# A nanobody against 6-phosphogluconolactonase

The target was 6-phosphogluconolactonase from Pseudomonadota.

Target sequence: MKPVRGELVVVPDAKAFAEYGARLFAEEAAAARGRFVAGLAGGSTPRALYERLAAAPWRDSIDWTRIDLVLGDERFVAPDDDKSNVRMIRDALTAHLPAAPRLHQVPFDGMTVDQAAAAYQQDLAEVHGAATLDPSRPFFDLCLLGMGDDGHTASLLPGQDDLLGERQRWVIPVTKGRPEARVTLTYPILESARVVVFLVSGAGKRDMLDRVLSGSDRDVPAARLRPVGRLIWLADRDAAGRWAD

Starting nanobody, numbered sequentially along its chain: QVQLQESGGGLVQAGGSLRLSCTTSGRTSSIQALSWFRQAPGEEREFVGAIDWGFGNTEYADSVKGRFTISRDNAKNTFYLQMNSLKTEDTAVYYCAAALMYILDFPEEDFNYWGQGTQVTVSS

Folding the sequences together gives this model.
């Protein structure tokens, strides 16, 4: 079967999932001229991928000094909080590397979530070298995203038209629908990618992934994402369901 | 679902070369890996080499490394095994196999689609 958009890669288990993601990261980084800008997601699924990147041979094959790491979303909490995506990324990846990449955390101390979103957008404009996005020069070389069982991605939440309709700002606050406020990247910047990979694992994602791949649900946030480059759905057997046959 | 057909087998002198082809049809866009296996009389089937679809990387059994090369022609839905410097020990039925998942280390059990095989005989 073929998804209505993008490419589907099914893996049999968590080891193959992490290996595919790590190899893709390493090969895209090696192919990039100059700096390599990657978007990272939180959660347990990408954690294993980050651990795999932090181990041989991928750890040693990547020139980490050329890498910019950007968060697709973040909980507005202290960066050492248990809920922080940047803490997980440090623990699983950057703490184990032979040289430090540029890890661009969302600012927190002494500011509101609105101020943090604005500050992060300014930081990302500096990473990009421009305040505007150009389809011929995408922001991301590789953007890793999760997908919730409700079809959200980053913190772009179903039913929140102000989030889903944002087309000017790259980074916005999210103040409804979750226990903590969030800072999220928006469609313009997430779509400004040479490669987007949705990381989808577990049986709990099966129904949503099927609806997205078949095109029977075109309205959930993950289904709306239109990268300028490649779109890959990376799924384990449990999430893929009938798409694995 | 996926059909595989090998061709190009035959008789060849030791030290010679032979190229096997594997033509795929059906759900070919779903293929994530293609592999060559071989089976000599009275032996278990053994891995020869594989190519993954996503990255184009190849892997070979130690016994053939440096002598055999896998390549593909996506326009023709065809994969090749170029066999050089053939030895009498290479005599076997050669099978093309396909997997629909991205798999590691290419275990035989992860390949669900198999060709009928083509005989390669290497004479001294």

All structures and effects on binding were computed rather than measured, each outcome reflecting how a structure prediction model judged the interface.

## CDR3 at the target's N-terminal strand

Round 1 made the mutation Tyr102Met in CDR3 of the starting nanobody. The tyrosine had formed a backbone-to-backbone hydrogen bond with the target's strand residue Val10, while resting against Val11 and the helix residue Tyr20. Predicted affinity fell sharply. The model could not place the variant with confidence, so its contacts were unknown. Methionine offers the same backbone groups as tyrosine, which suggested that the loss lay in the side chain: a flexible thioether may have been a poor substitute for a flat ring between strand and helix.

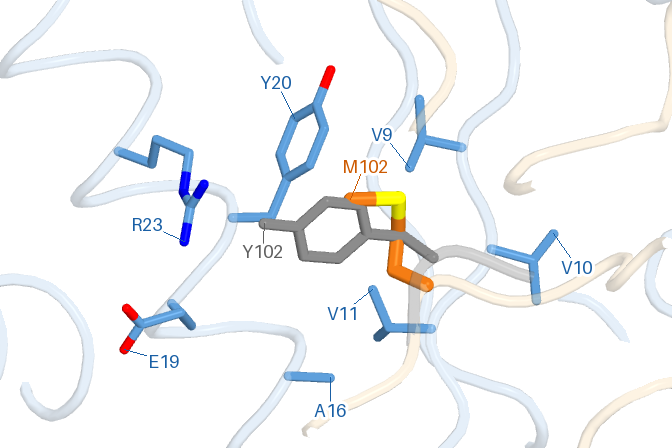
Tyr102Met laid onto the earlier pose, with the old side chain in gray, the new one in orange and target residues Val9, Val10, Val11, Ala16, Glu19, Tyr20 and Arg23 in blue. The close-ups each come from a single predicted structure, whose polar contacts are dashed; only those that persist from model to model count as bonds in the text.

Round 2 tested Met101Tyr at the neighbouring position, where the binder's methionine had lain against Val10, Pro12 and Arg237 of the target. This variant came out far behind the starting design in the prediction, with no reliable bound arrangement. A broad, rigid ring may have been unable to fit a space that the slender methionine could follow.

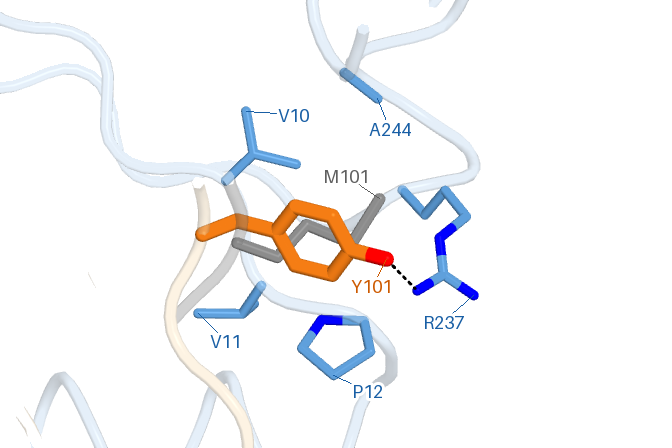
Met101Tyr beside target residues Val10, Val11, Pro12, Arg237 and Ala244.

In round 3, Met101Gln replaced the same methionine and its contacts with a side chain of similar length and flexibility. The result was a large predicted loss, and the binding geometry was again uncertain. Shape alone seemed insufficient. An amide gives up favorable interactions with water when buried, and the target's valine and proline side chains could offer no hydrogen bonds in return.

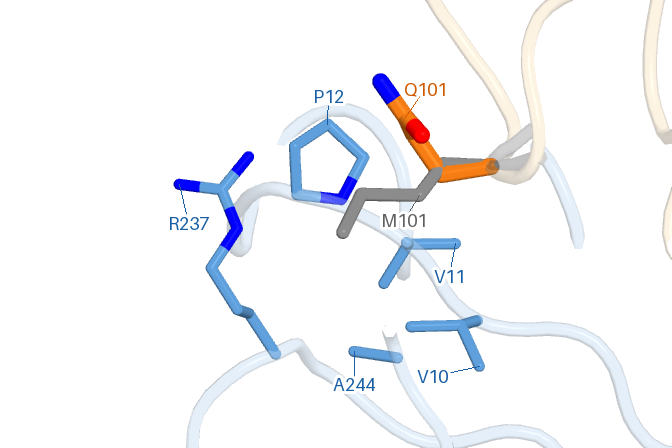
Met101Gln laid onto the earlier pose, near target residues Val10, Pro12 and Arg237.

## CDR2 and CDR3 across the helix and strand

Round 4 combined Phe55Tyr in CDR2 with Ile103Arg in CDR3. Phe55 had covered a patch of target helix formed by Tyr20, Arg23, Leu24 and Glu27, and Ile103 had touched the target's Pro12. Together the mutations were predicted to destabilize the complex severely, and no dependable structure emerged. Each put a polar group, a hydroxyl or a charged guanidinium, where a hydrocarbon side chain had met the target. Either or both could have been responsible.

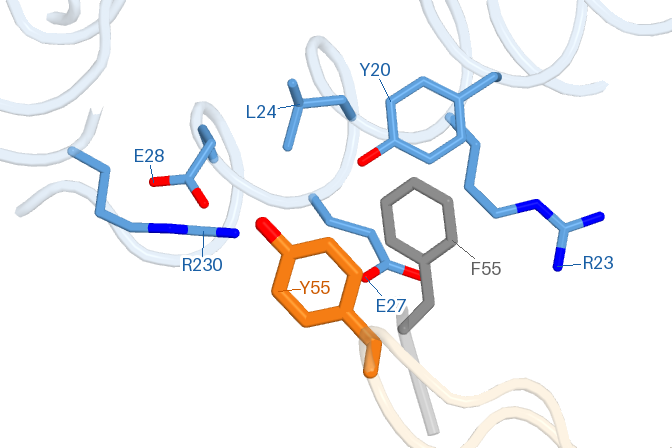
Phe55Tyr laid onto the earlier pose, with target residues including Tyr20, Arg23, Leu24 and Glu27.

Round 5 introduced Met101Ile, returning to the binder residue that met the target's Val10, Pro12 and Arg237. Predicted affinity dropped steeply, and the model settled on no convincing placement. Isoleucine is nonpolar, but it is shorter than methionine and branches next to the backbone. Taken with the tyrosine and glutamine variants, this suggested a site that needed reach, flexibility and hydrophobicity at once.

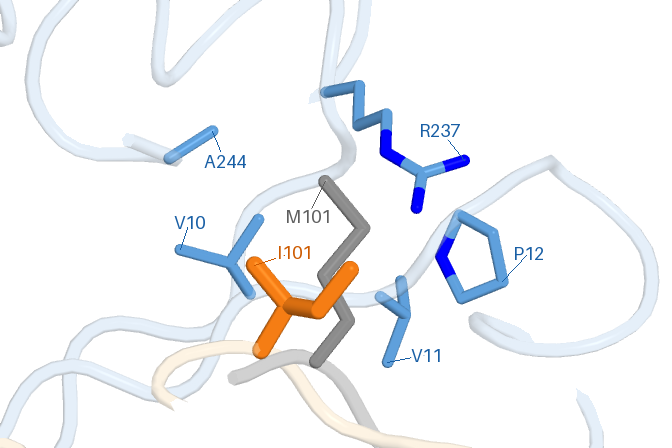
Met101Ile among target residues Val10, Val11, Pro12, Arg237 and Ala244.

Phe55Gln, in round 6, exchanged the ring lying along the target's helix from Tyr20 to Glu27 for a flexible amide. It was predicted to weaken binding greatly, so the starting design remained the running best. No trustworthy contacts could be read. The target's Tyr20 and Leu24, with the hydrocarbon stems of Arg23 and Glu27, probably presented a more hydrophobic surface than the charged residues would imply, and glutamine would have covered it poorly.

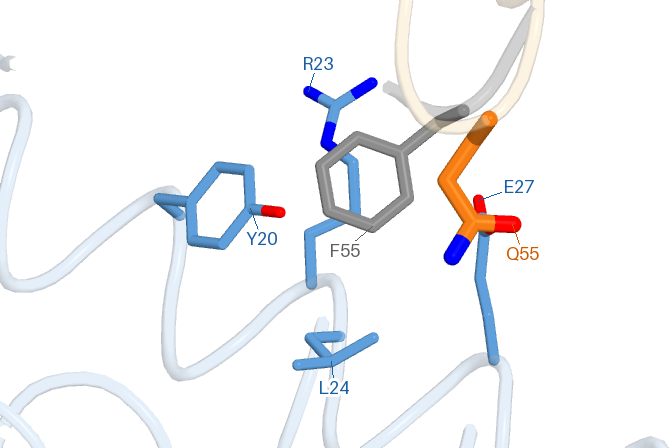
Phe55Gln laid onto the earlier pose, against target residues Tyr20, Arg23, Leu24 and Glu27.

## CDR3 at the target's C-terminus

Round 7 made Leu100Asn in CDR3, where the leucine had only grazed Asp245, the target's last residue. The variant came out ahead in the prediction and became the running best. Asn100 formed hydrogen bonds to the backbone of the target's Ala244 and Asp245. The likely advantage was that a small amide could pair with exposed polar groups at the end of the chain, which leucine could not do.

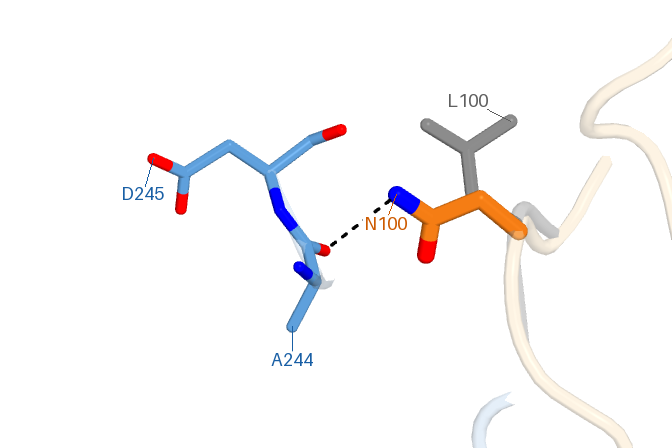
Leu100Asn beside target residues Ala244 and Asp245.

## The helix face and the loops around it

Round 8 added Phe55Leu to the design carrying Asn100, putting an aliphatic side chain where the ring had met the target's Tyr20, Arg23, Leu24 and Glu27. A large predicted loss followed, and the complex could not be modelled with confidence. Hydrophobic character was apparently not enough, perhaps because leucine lacked the reach and broad face needed to span this stretch of helix.

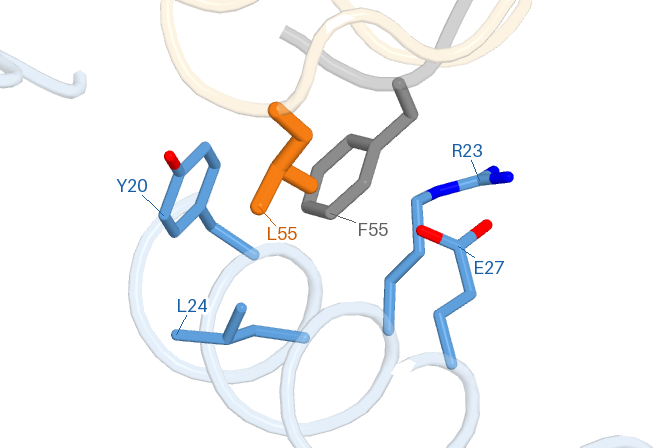
Phe55Leu with target residues Tyr20, Arg23, Leu24 and Glu27.

Round 9 tested Asp52Tyr at a CDR2 position that had made no consistent contact with the target. Predicted affinity rose substantially, and Tyr52 joined Asn100 in the running best. The tyrosine had no steady target partner in this model either. Elsewhere, the binder's Asn57 came to rest against the target's Arg23, while the binder's Tyr102 lost touch with the target's Val11. These shifts did not explain so large a gain. An indirect effect was possible, with the added ring or the removed charge altering how CDR2 sat.

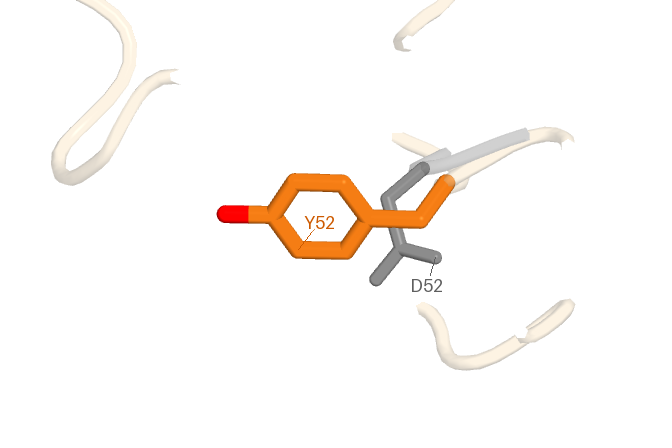
Asp52Tyr, with no target residue close enough to be drawn.

In round 10 the mutation was Leu104Thr, at a CDR3 residue that had leaned on Lys15, Ala16 and Glu19 near the start of the target's helix. It was predicted to weaken binding and was not kept. Threonine still reached Ala16 and Glu19 but no longer touched Lys15. The shorter, more polar side chain presumably buried less of the helix surface.

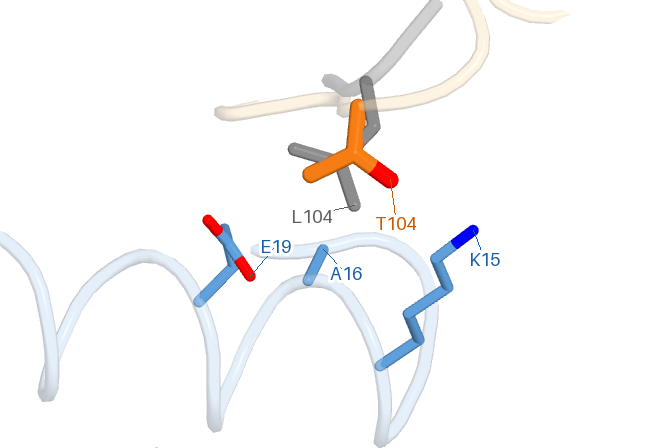
Leu104Thr next to target residues Lys15, Ala16 and Glu19.

Round 11 tried Phe55Trp, enlarging the binder's ring over the target's Tyr20, Arg23, Leu24 and Glu27. The variant came out behind the running best in the prediction. Tryptophan nevertheless met all the same residues, so the pattern of contacts did not account for the loss. An aromatic face seemed able to preserve the arrangement, though the bulkier indole may have fitted less comfortably than a phenyl ring.

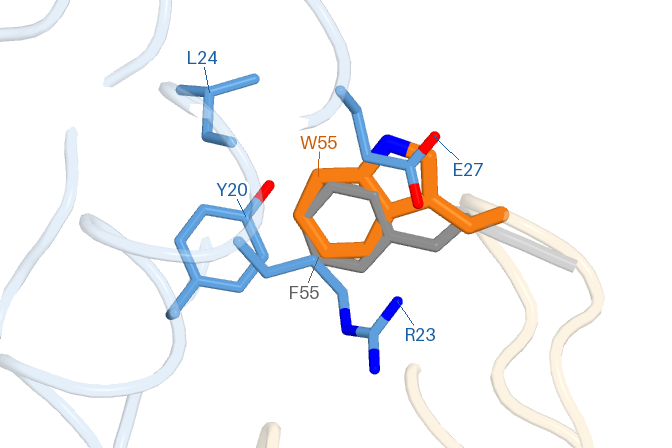
Phe55Trp against target residues Tyr20, Arg23, Leu24 and Glu27.

## Between strand and helix, and around the target's Arg23

Round 12 made Tyr102Thr. In the running best, this binder tyrosine still held its backbone hydrogen bond to the target's Val10 and lay against Tyr20. The mutation was predicted to destabilize the complex greatly, leaving no well-defined binding mode. Threonine favors extended backbones and carries a hydroxyl, yet it shared the fate of methionine. Both results pointed to the missing aromatic ring.

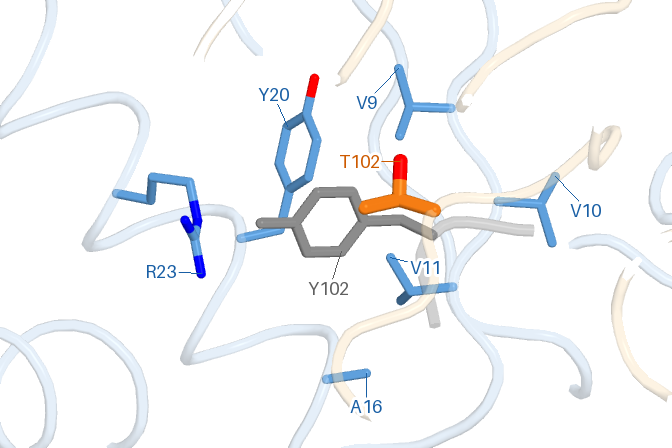
Tyr102Thr laid onto the earlier pose, with target residues including Val10, Val11 and Tyr20.

Round 13 paired Asn57Ser in CDR2 with Tyr102Phe in CDR3. Asn57 had touched the target's Arg23, and Tyr102 had engaged its Val10 backbone and Tyr20. The pair gave a predicted gain, and both mutations were carried forward.

Ser57 formed a hydrogen bond with the target's Arg23, which also gained a salt bridge to the binder's unchanged Glu59. Phe102 retained the backbone bond to Val10 and the contact with Tyr20, and also met the target's Val11 and Glu19. The smaller serine may have given the arginine room to reach the glutamate, while phenylalanine preserved the ring with no hydroxyl to accommodate. Neither mutation was tested alone, so the gain could not be assigned to one of them.

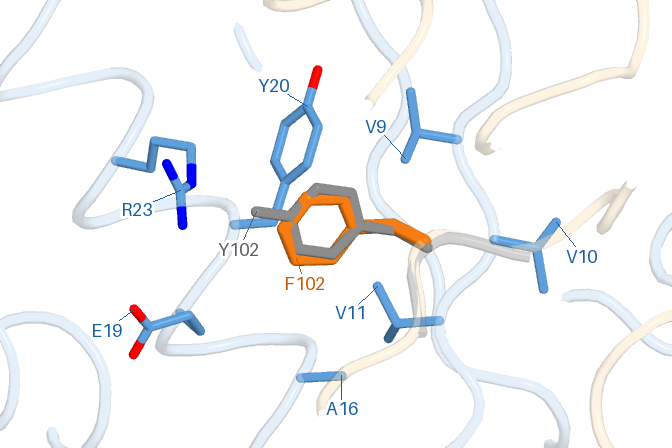
Tyr102Phe among target residues including Val10, Val11, Glu19 and Tyr20.

## Along the target's helix from Lys15 to Glu27

Round 14 lengthened an acidic CDR3 side chain with Asp105Glu. The aspartate had made only glancing contact with the target's Lys15. Predicted affinity was essentially unchanged, and the running best kept Asp105. Glu105 did form a salt bridge with Lys15, but such pairs often contribute little near solvent, where the attraction is offset by the cost of shedding water and ordering flexible side chains.

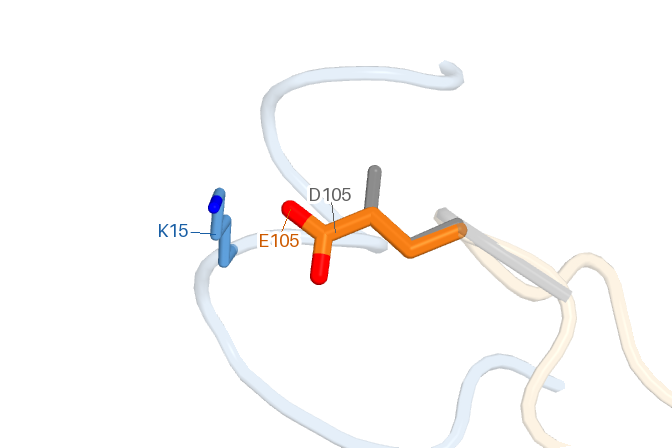
Asp105Glu beside the target's Lys15.

Round 15 introduced Phe55Ser, placing a small polar residue where the binder's ring had covered the target's Tyr20, Arg23, Leu24 and Glu27. It came out far behind in the prediction, and its position on the target was unresolved. Serine probably left most of the patch uncovered, consistent with a preference for a nonpolar ring of phenylalanine's size.

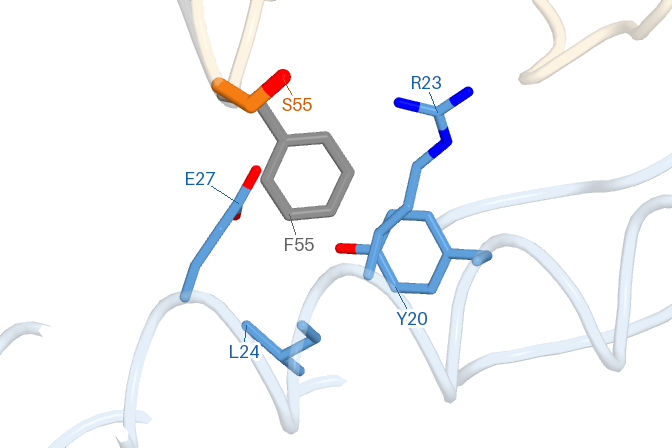
Phe55Ser laid onto the earlier pose, near target residues Tyr20, Arg23, Leu24 and Glu27.

## The interface as a whole

The best design overall came from round 13 and carried Asp52Tyr, Asn57Ser, Leu100Asn and Tyr102Phe. It came out far ahead of the starting nanobody in the prediction, with a confidently modelled interface.

Final sequence: QVQLQESGGGLVQAGGSLRLSCTTSGRTSSIQALSWFRQAPGEEREFVGAIYWGFGSTEYADSVKGRFTISRDNAKNTFYLQMNSLKTEDTAVYYCAAANMFILDFPEEDFNYWGQGTQVTVSS

In this complex the binder's Tyr52 lay against the target's Arg23, a contact not seen when the tyrosine was introduced. Asn100 kept its hydrogen bond to the target backbone at Ala244, though no longer at Asp245, and Gln32 in CDR1 touched the target's Val9.

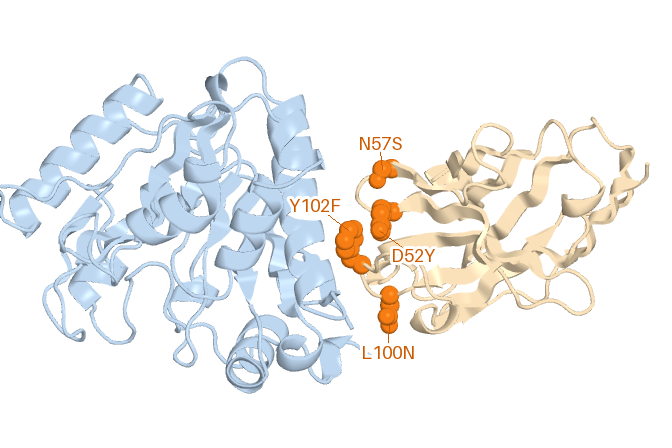
The whole final complex, with the target in pale blue, the binder in pale orange and the side chains that differ from the start as orange spheres.

The predictions favored a binder built around closely fitted nonpolar side chains. Position 55 was best served by phenylalanine across the target's helix, and position 101 by a flexible, unbranched methionine beside the target's Val10, Pro12 and Arg237. Position 102 called for an aromatic ring next to the target's Tyr20, with its backbone bonded to Val10. Leucine at 104 extended the coverage to the target's Lys15. Ile103 stayed against the target's Pro12, although its importance was never tested separately.

Around this core, the predictions favored asparagine at 100 to pair with the target's C-terminal backbone, and tyrosine over aspartate at 52. Ser57, favored in combination with Phe102, joined Glu59 as a polar partner for the target's Arg23, whereas an added salt bridge to its Lys15 brought no predicted benefit. The changes to avoid, by these predictions, were removing the ring at binder position 55 or 102, enlarging it at 55, shortening Leu104 to a polar residue, and giving position 101 a bulky, branched or polar side chain.